# Mutating a minibinder against ribosomal protein bL25

Our target was the large ribosomal subunit protein bL25 from Acetoanaerobium.

Target sequence: MKLMKRDEKAGALRKQDMIPGVVYGHGIDAISVKVPRKEFVKSYEKFRQTKTFNCEIDQSPHQVYIKDVQRDVLNPEKITHFDLLKVSASDKIHTRLPIVLLGRENIERQGLIVQQSLNDIDVKYQVGKGLESIEVDIADFKDGDTLKVSDVKVPDYVDVLEDMDMLVASIAHPRVEAEPVEGEAAEVPLVE

Starting binder sequence: GEYLTEDQRKKFNELFSLLFDKELDYDLIQELMKFYREYEFDGKGDEKEFNKLYEELKKKIENQ

Computed backbone of the complex, before any changes:
């Protein structure tokens, strides 16, 4: 990703299909940058917030990762600005990895509900390693079973920063109400 | 204030330098970037509160 230093106000760039950003980290002042939206989106899809990559500012290379993105309130698919954190090979990436529950359909086929309370896990791992997600197989879970952070298996190089007792997911029985008579959706829910 | 003044930019660069000269504190990085975005990107930073917020955050970083 080739970054351009910017002197323009961030608001002026949004109409030009450029995304404003900032690069910061050890040994540098914060650098105001801009990049074409299409180029940023391509890098975001490839690296997300979980992998480092090289960027160039005035022909000077920097190893970075996307620390955060901000999104438009009315159109959340549109990234409005970004942060790049400069790192070195001795640093660690600090990010959140998605928790993907495998076998959800098997549970739902039995008429049960998978309630996922924690969608991402806060982690730290060495630059040069990369994960896109943490996958947990729940196909054999039963009504009332719970999954806690302590139950999530991660690679040995990943440091988990979440509370080990935090609930990730639970399997619940749907609430049964007195059934609505046909024709009216008076009581889908429950009531509780 | 939608954008950083020259004085605000110098003060933010001081905060970045102080923060990254110490053992990294990711909560303080997050706090600094929330403060920075309000002035640099969002234009919602209260100019009357800037120096107060700057001194508060500087003190937290120095006491780390």
């Amino acid at each position: 990703m080739k970054l351009m230093k910017r002197d323009e106000k961030a608001g002026a760039l949004r109409k030009q299909d450029m995304i404003p950003g900032v690069v910061y980290g050890h040994g540098i002042d914060a650098i105001s940058v801009k990049v074409p939206r299409k180029e940023f989106v391509k890098s975001y899809e490839k690296f997300r917030q979980t992998k480092t990559f090289n960027c160039e500012i005035d022909q000077s290379p920097h190893q970075v990762y996307i620390k955060d993105v901000q999104r438009d309130v009315l159109n959340p698919e549109k990234i409005t600005h970004f942060d790049l954190l400069k790192v070195s090979a001795s640093d660690k990436i600090h990010t959140r990895l998605p928790i993907v529950l495998l076998g959800r359909e098997n549970i739902e086929r039995q008429g049960l509900i998978v309630q996922q309370s924690l969608n991402d896990i806060d982690v730290k791992y060495q630059v040069g390693k990369g994960l896109e997600s943490i996958e947990v197989d729940i196909a054999d879970f039963k009504d009332g079973d719970t999954l806690k952070v302590s139950d999530v298996k991660v690679p040995d190089y990943v440091d988990v920063l979440e509370d080990m007792d935090m609930l990730v997911a639970s399997i619940a029985h749907p609430r049964v109400e007195a059934e609505p008579v046909e024709g009216e959706a008076a009581e889908v829910p429950l009531v509780e | 204030g939608e954008y950083l003044t020259e004085d605000q930019r110098k003060k933010f660069n001081e905060l970045f330098s102080l923060l990254f000269d110490k053992e990294l504190d990711y909560d303080l990085i997050q706090e600094l970037m929330k403060f920075y975005r309000e002035y640099e990107f969002d234009g919602k930073g209260d100019e009357k509160e800037f120096n107060k917020l700057y001194e508060e955050l500087k003190k937290k970083i120095e006491n780390q």

Every structure and binding effect here was predicted by computation, and none was measured in an experiment.

## The two helices and the N-terminal loop

Let's begin with a pair of binder mutations, Glu2Leu and Tyr26Met, which together decreased the predicted affinity. In the N-terminal loop, Glu2 had no lasting partner, whereas Leu2 lay against the target's Asp7, Glu8 and Lys9. On helix 2, Tyr26 had touched target Lys67 and His94 and hydrogen-bonded to the backbone of Lys92. Met26 settled among target Tyr65, Lys67, Leu85, Ile93 and Thr95, pairing its backbone with that of His94. Notice that added contacts did not make a better design, though we cannot say which mutation was responsible. The starting design remained the parent, the best so far and the basis for the next variant.

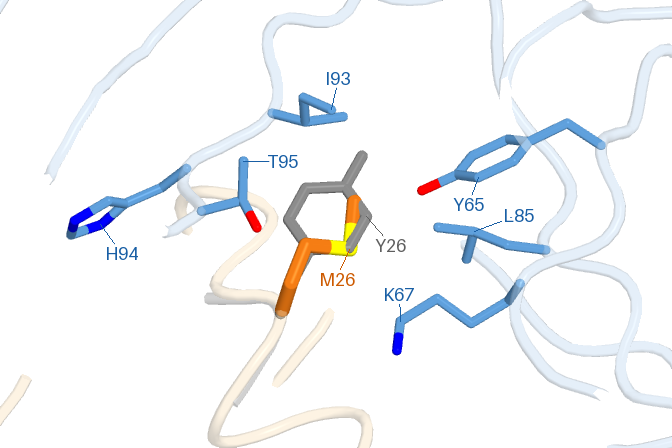
Tyr26Met near target Tyr65, Lys67, Leu85 and His94, with the old binder laid onto the new pose, the old side chain gray, the new one orange and target residues blue. Here and below, any dashes link polar atoms that lie close in one sampled model; the text goes by what most predictions agree on, which may be fewer bonds.

Carrying Asp21Leu on helix 1, the binder formed a far weaker predicted interaction than the parent did. Asp21 had only grazed the target's His26, yet the leucine variant could not be placed reliably on the target. So faint a contact does not explain so large a loss.

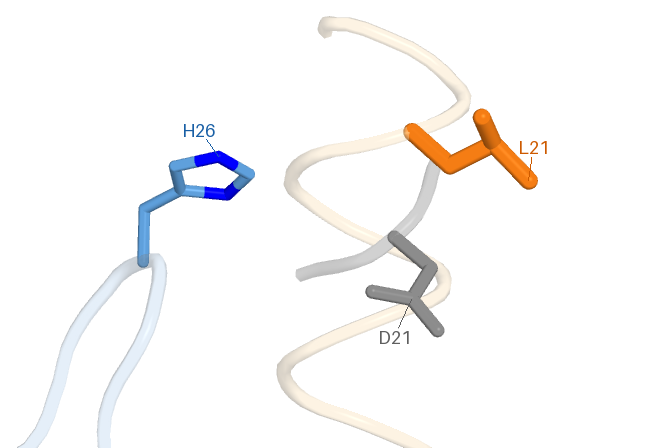
Asp21Leu beside the target's His26.

The variant combining Asn13Arg and Arg37Asp gave a large loss in predicted affinity. On helix 1, Asn13 had rested on target Asp29 and hydrogen-bonded to the backbone of Ala30. On helix 2, Arg37 had formed salt bridges with target Asp68 and Asp83 while leaning on Gln70 and His81. No convincing complex emerged for the variant. An aspartate facing those acidic residues would plausibly be repelled, but the mutation at position 13 may have contributed too.

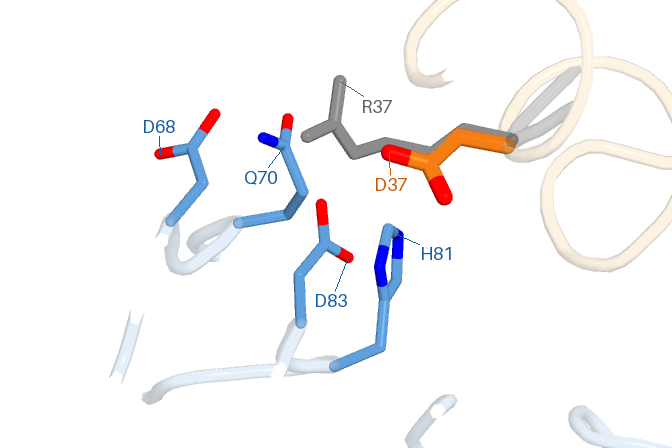
Arg37Asp with target Asp68, Gln70, His81 and Asp83, the variant laid onto the earlier design's pose.

With Phe20Ala, modelled binding deteriorated sharply versus the parent. This helix 1 ring had nestled against the target's Tyr24, Gly25, His26 and Leu85, and its backbone had hydrogen-bonded to His26. With alanine, the binder's placement became uncertain. A methyl group covers much less surface than a phenyl ring, so the mutation probably removed a hydrophobic anchor.

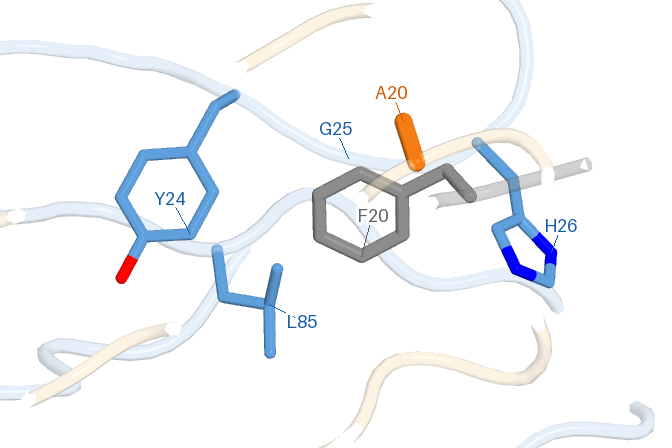
Phe20Ala among target Tyr24, Gly25, His26 and Leu85.

Within helix 2, the Phe41Ser mutation decreased the binder's expected affinity. Phe41 had covered a largely nonpolar target patch made of Ala10, Pro20, Gly21, Val22 and His81, with a backbone hydrogen bond to Arg14. Serine instead hydrogen-bonded to target Arg6 and His81. Elsewhere, the binder's Glu23 and Leu24 picked up the target's Lys124 and Lys92, respectively. Apparently none of this repaid the lost hydrophobic burial.

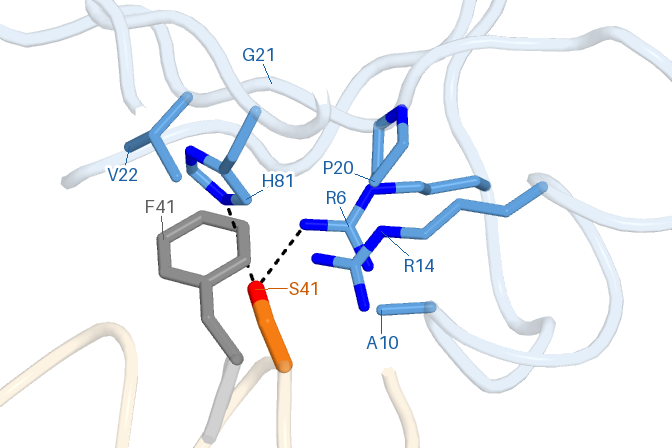
Phe41Ser with target Arg6, Ala10, Arg14, Pro20, Val22 and His81.

One position along, Asp42Val left the binder with a computed interaction far weaker than the parent's. Asp42 had just brushed target His81, and valine found no regular partner. The contacts offer little explanation here. Valine is a poor helix former and might have disturbed this part of helix 2, but that is conjecture.

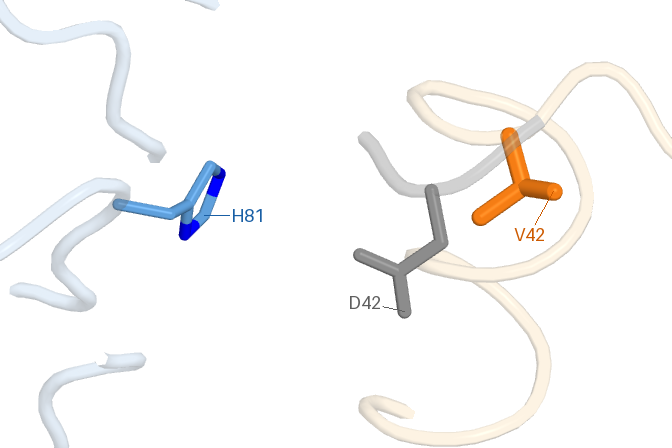
Asp42Val near the target's His81.

## Around the target's Tyr24 and Ala30

Next came Phe20Ser with Ile29Met, and a steep loss of predicted affinity. Serine put a small polar group where the binder's ring had met target Tyr24, Gly25, His26 and Leu85. Ile29, on helix 2, had made only glancing contact with that same tyrosine. The variant had no trustworthy binding arrangement to inspect. Given the alanine result, losing the ring could have been enough, although the methionine's effect was not separated out.

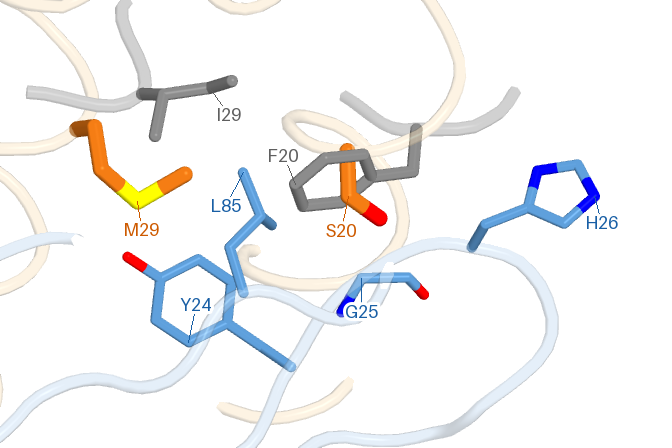
Phe20Ser and Ile29Met with target Tyr24, Gly25, His26 and Leu85.

When Asn13Arg was paired with Phe16Tyr, both on helix 1, predicted binding fell far below the parent's. Arg13 gave up the asparagine's hold on target Asp29 and Ala30. Tyr16 kept the phenylalanine's contacts with target Tyr24 and Ala30, reached Ile28 and Asp29, and hydrogen-bonded to the backbones of Gly25 and Ile28.

The effects spread further. The binder's Glu2, Tyr26 and Phe41 gained contacts, but its Phe20 no longer lay against target His26, and its Glu40 lost both a salt bridge to target Arg6 and a hydrogen bond to Ser32. Both variants containing Asn13Arg had now fared badly, which cast suspicion on that mutation without isolating it.

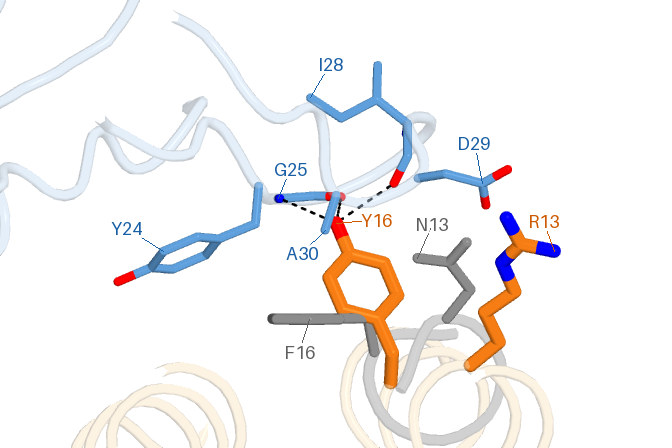
Phe16Tyr and Asn13Arg with target Tyr24, Gly25, Ile28, Asp29 and Ala30.

Together, Phe20Leu and Glu40Gln greatly decreased the binder's computed affinity, and its position on the target was left unresolved. Leucine is hydrophobic, but lacks the flat ring that had faced target Tyr24 and His26. Glutamine can hydrogen-bond, but lacks the charge that had tied helix 2 to target Arg6. Either of these seemingly mild changes could have done the damage.

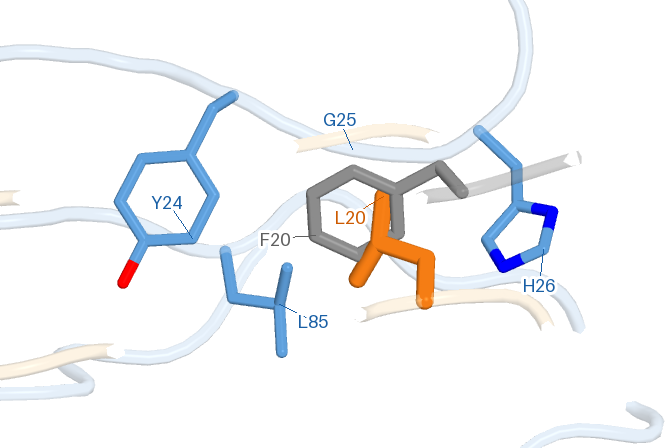
Phe20Leu facing target Tyr24, Gly25, His26 and Leu85.

Carrying Ile29Val, the binder made a weaker modelled interaction than the parent. Valine actually sat against target Tyr24 more consistently than isoleucine had. The binder's Met33 also reached target Asp83, and its Tyr36 gained a hydrogen bond to target Ser32. Those gains do not account for the decline; perhaps the shorter side chain filled the available space less well.

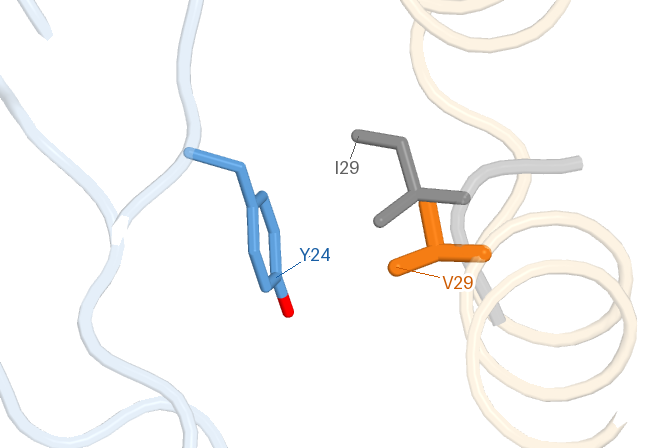
Ile29Val next to the target's Tyr24.

The variant with Asn13Tyr and Tyr36Met showed a large predicted affinity loss, with no dependable bound structure. On helix 1, a bulky ring replaced the small amide that had fitted against target Asp29 and Ala30. On helix 2, a flexible chain replaced the ring that had covered target Val22. Crowding at the first site and poorer packing at the second were both possible causes.

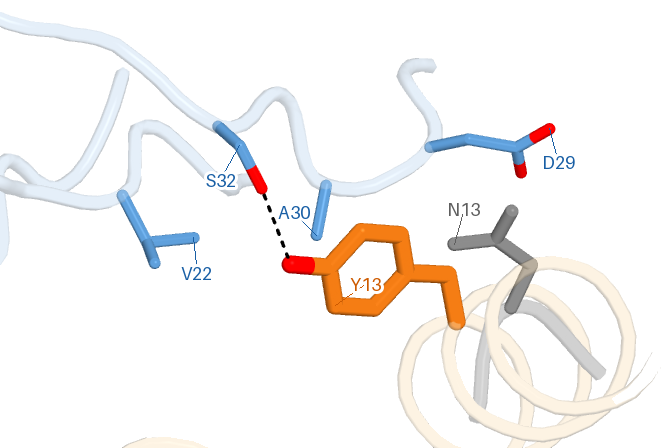
Asn13Tyr with target Val22, Asp29, Ala30 and Ser32.

With Asp21Glu on helix 1 and Phe35Met on helix 2, predicted binding improved over the parent. Glu21 lost the aspartate's faint touch on target His26, and position 35 had no persistent target contact before or after. The gains appeared elsewhere: binder Ile29 met target Ile93, binder Met33 met target Asp83, and binder Phe41 met target Arg6. That suggested an indirect effect on how the helices sat, for which neither mutation can take sole credit. Both were carried forward in the new parent.

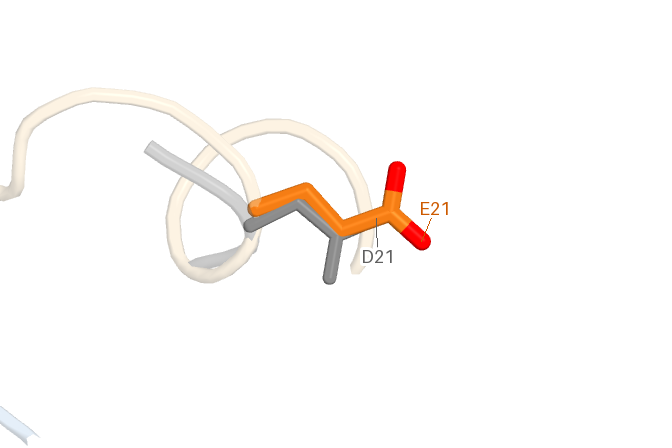
Asp21Glu, with the old binder laid onto the new pose and no target residue near enough to be drawn.

In that background, Ile29Leu increased the binder's predicted affinity. Isoleucine had touched target Tyr24 and Ile93, whereas leucine lay between Tyr24 and Lys67. The binder's Tyr26 gained contact with target His94, while its Glu23 and Leu24 lost their hydrogen bonds to that histidine. Compare this with the earlier valine. Leucine keeps isoleucine's size but branches farther from the backbone, which may have suited both the helix and the nonpolar stem of the target lysine. This variant became the parent.

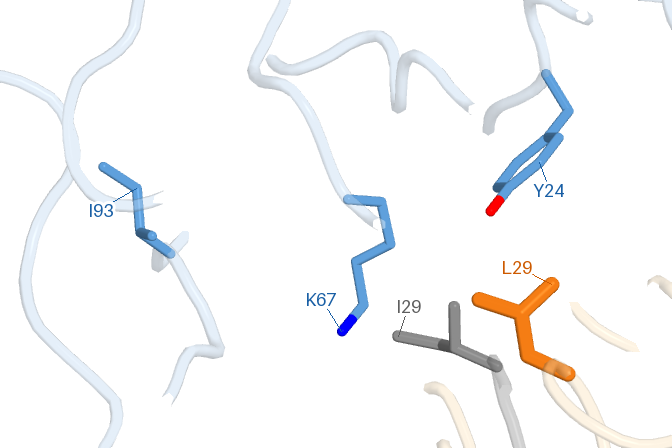
Ile29Leu with target Tyr24, Lys67 and Ile93.

Bearing Phe20Lys, the binder was expected to interact far more weakly than its new parent. The ring had still been seated on target Tyr24, Gly25, His26 and Leu85, and with lysine no clear binding mode was found. Burying a charge there would probably be costly. As with alanine, serine and leucine at this position, the variant also lacked the aromatic surface that this patch seemed to prefer.

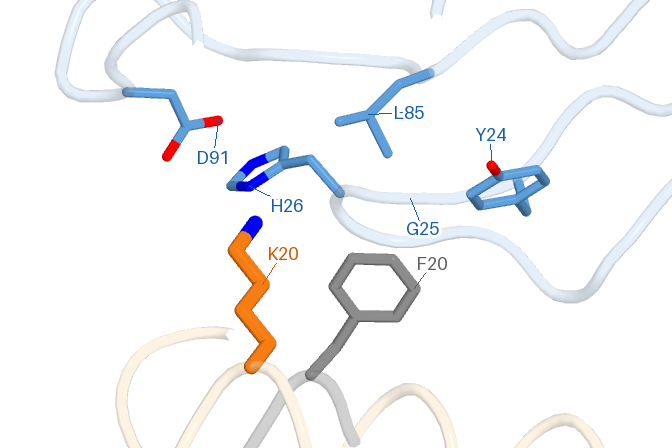
Phe20Lys with target Tyr24, Gly25, His26, Leu85 and Asp91.

## The rim and the region around the target's Arg6

Back in the N-terminal loop, Glu2Gly gave roughly the same predicted affinity as the parent. Glutamate had skimmed target Asp7 and Lys9, and glycine made similarly fleeting contact along Arg6 to Lys9. The side chain seemed to contribute little, and the mutation was not kept.

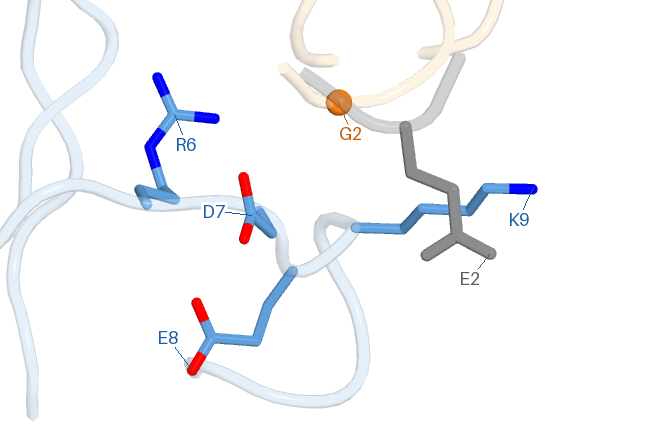
Glu2Gly alongside target Arg6, Asp7, Glu8 and Lys9.

With Gln30Lys on helix 2, modelled binding held about steady. Neither glutamine nor lysine engaged the target in a sustained way. The target's Asp68 was in the neighborhood, but the added positive charge formed no stable salt bridge with it. The parent stayed as it was.

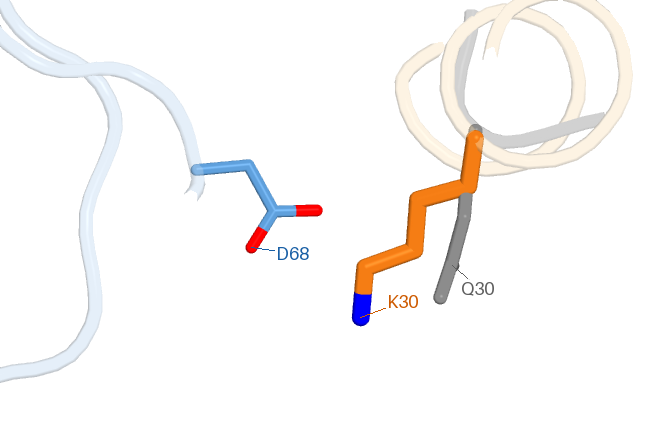
Gln30Lys and the target's Asp68.

The Phe41Ile mutation left the binder's computed affinity essentially unaltered, and it was not carried forward. In this parent, the ring touched target Ala10, Leu13, Pro20 and His81, while isoleucine retained only Pro20 and His81. Recall that serine here had been a setback in the starting design. Taken together, the results suggested that this site needed hydrophobic bulk, though not necessarily a ring.

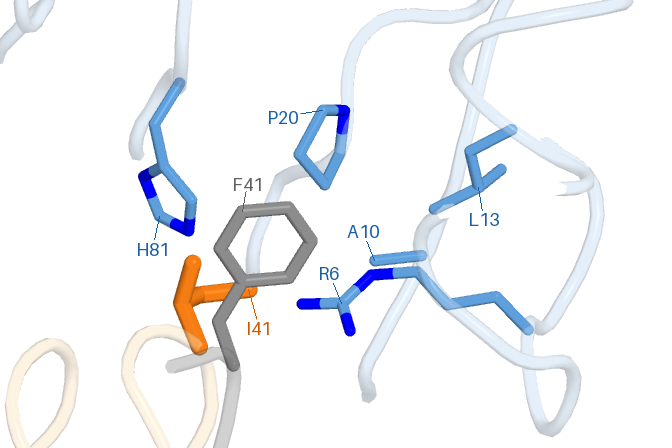
Phe41Ile with target Arg6, Ala10, Leu13, Pro20 and His81.

Carrying Glu40Arg, the binder formed a far weaker predicted interaction than the parent, and no credible docked arrangement remained. Glu40 had made a salt bridge with target Arg6 and a hydrogen bond with Ser32. Reversing its charge would set one arginine against another, probably turning attraction into repulsion. Because this mutation came alone, it pointed directly to the importance of position 40.

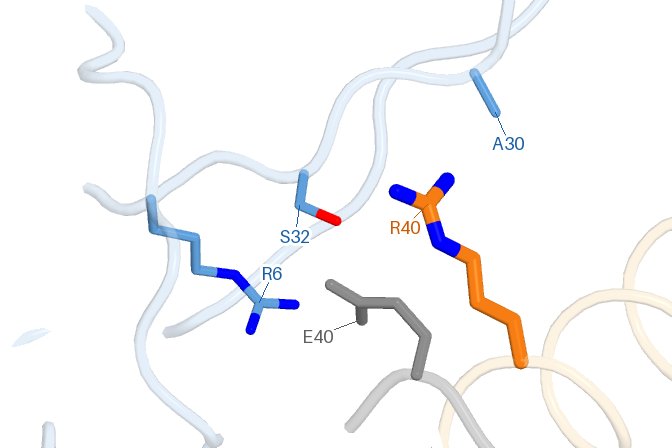
Glu40Arg with target Arg6, Ala30 and Ser32.

## The whole interface

The best design overall carried Asp21Glu, Ile29Leu and Phe35Met. It was predicted to bind far better than the starting design, and its interface was modelled with confidence.

Final binder sequence: GEYLTEDQRKKFNELFSLLFEKELDYDLLQELMKMYREYEFDGKGDEKEFNKLYEELKKKIENQ

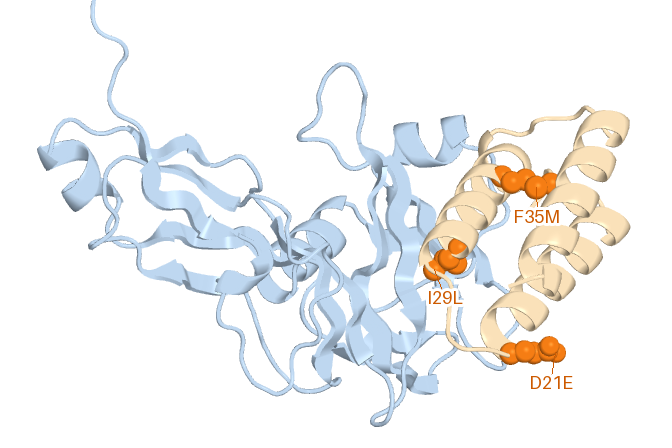
The final complex, with the target pale blue, the binder pale orange and the side chains from Asp21Glu, Ile29Leu and Phe35Met as orange spheres.

So what did this target want from a binder? The predictions favored a hydrophobic cluster around the target's Tyr24, supplied by the binder's Phe16, Phe20, Leu29 and Met33. Every variant that replaced Phe20 fared far worse, and leucine was the preferred side chain among those tried at position 29. At the patch around target Pro20 and His81, binder position 41 did about equally well with phenylalanine or isoleucine.

Around those patches, the predictions favored complementary charges: an acidic residue at binder position 40 facing target Arg6 and, on less direct evidence, arginine at position 37 facing target Asp83. The best design also kept the binder's small polar Asn13 at target Asp29 and Ala30, its Tyr26 against target Lys67 and His94, and its Tyr36 over target Val22, although these were only ever mutated alongside something else.

The changes to avoid, by these predictions, were small or charged side chains at binder position 20, a small polar one at 41, and charge reversal at the salt bridges of positions 37 and 40. Replacing the aspartate at 21 with leucine, or the one at 42 with valine, was also costly, so even a residue that hardly met the target was not necessarily free to change.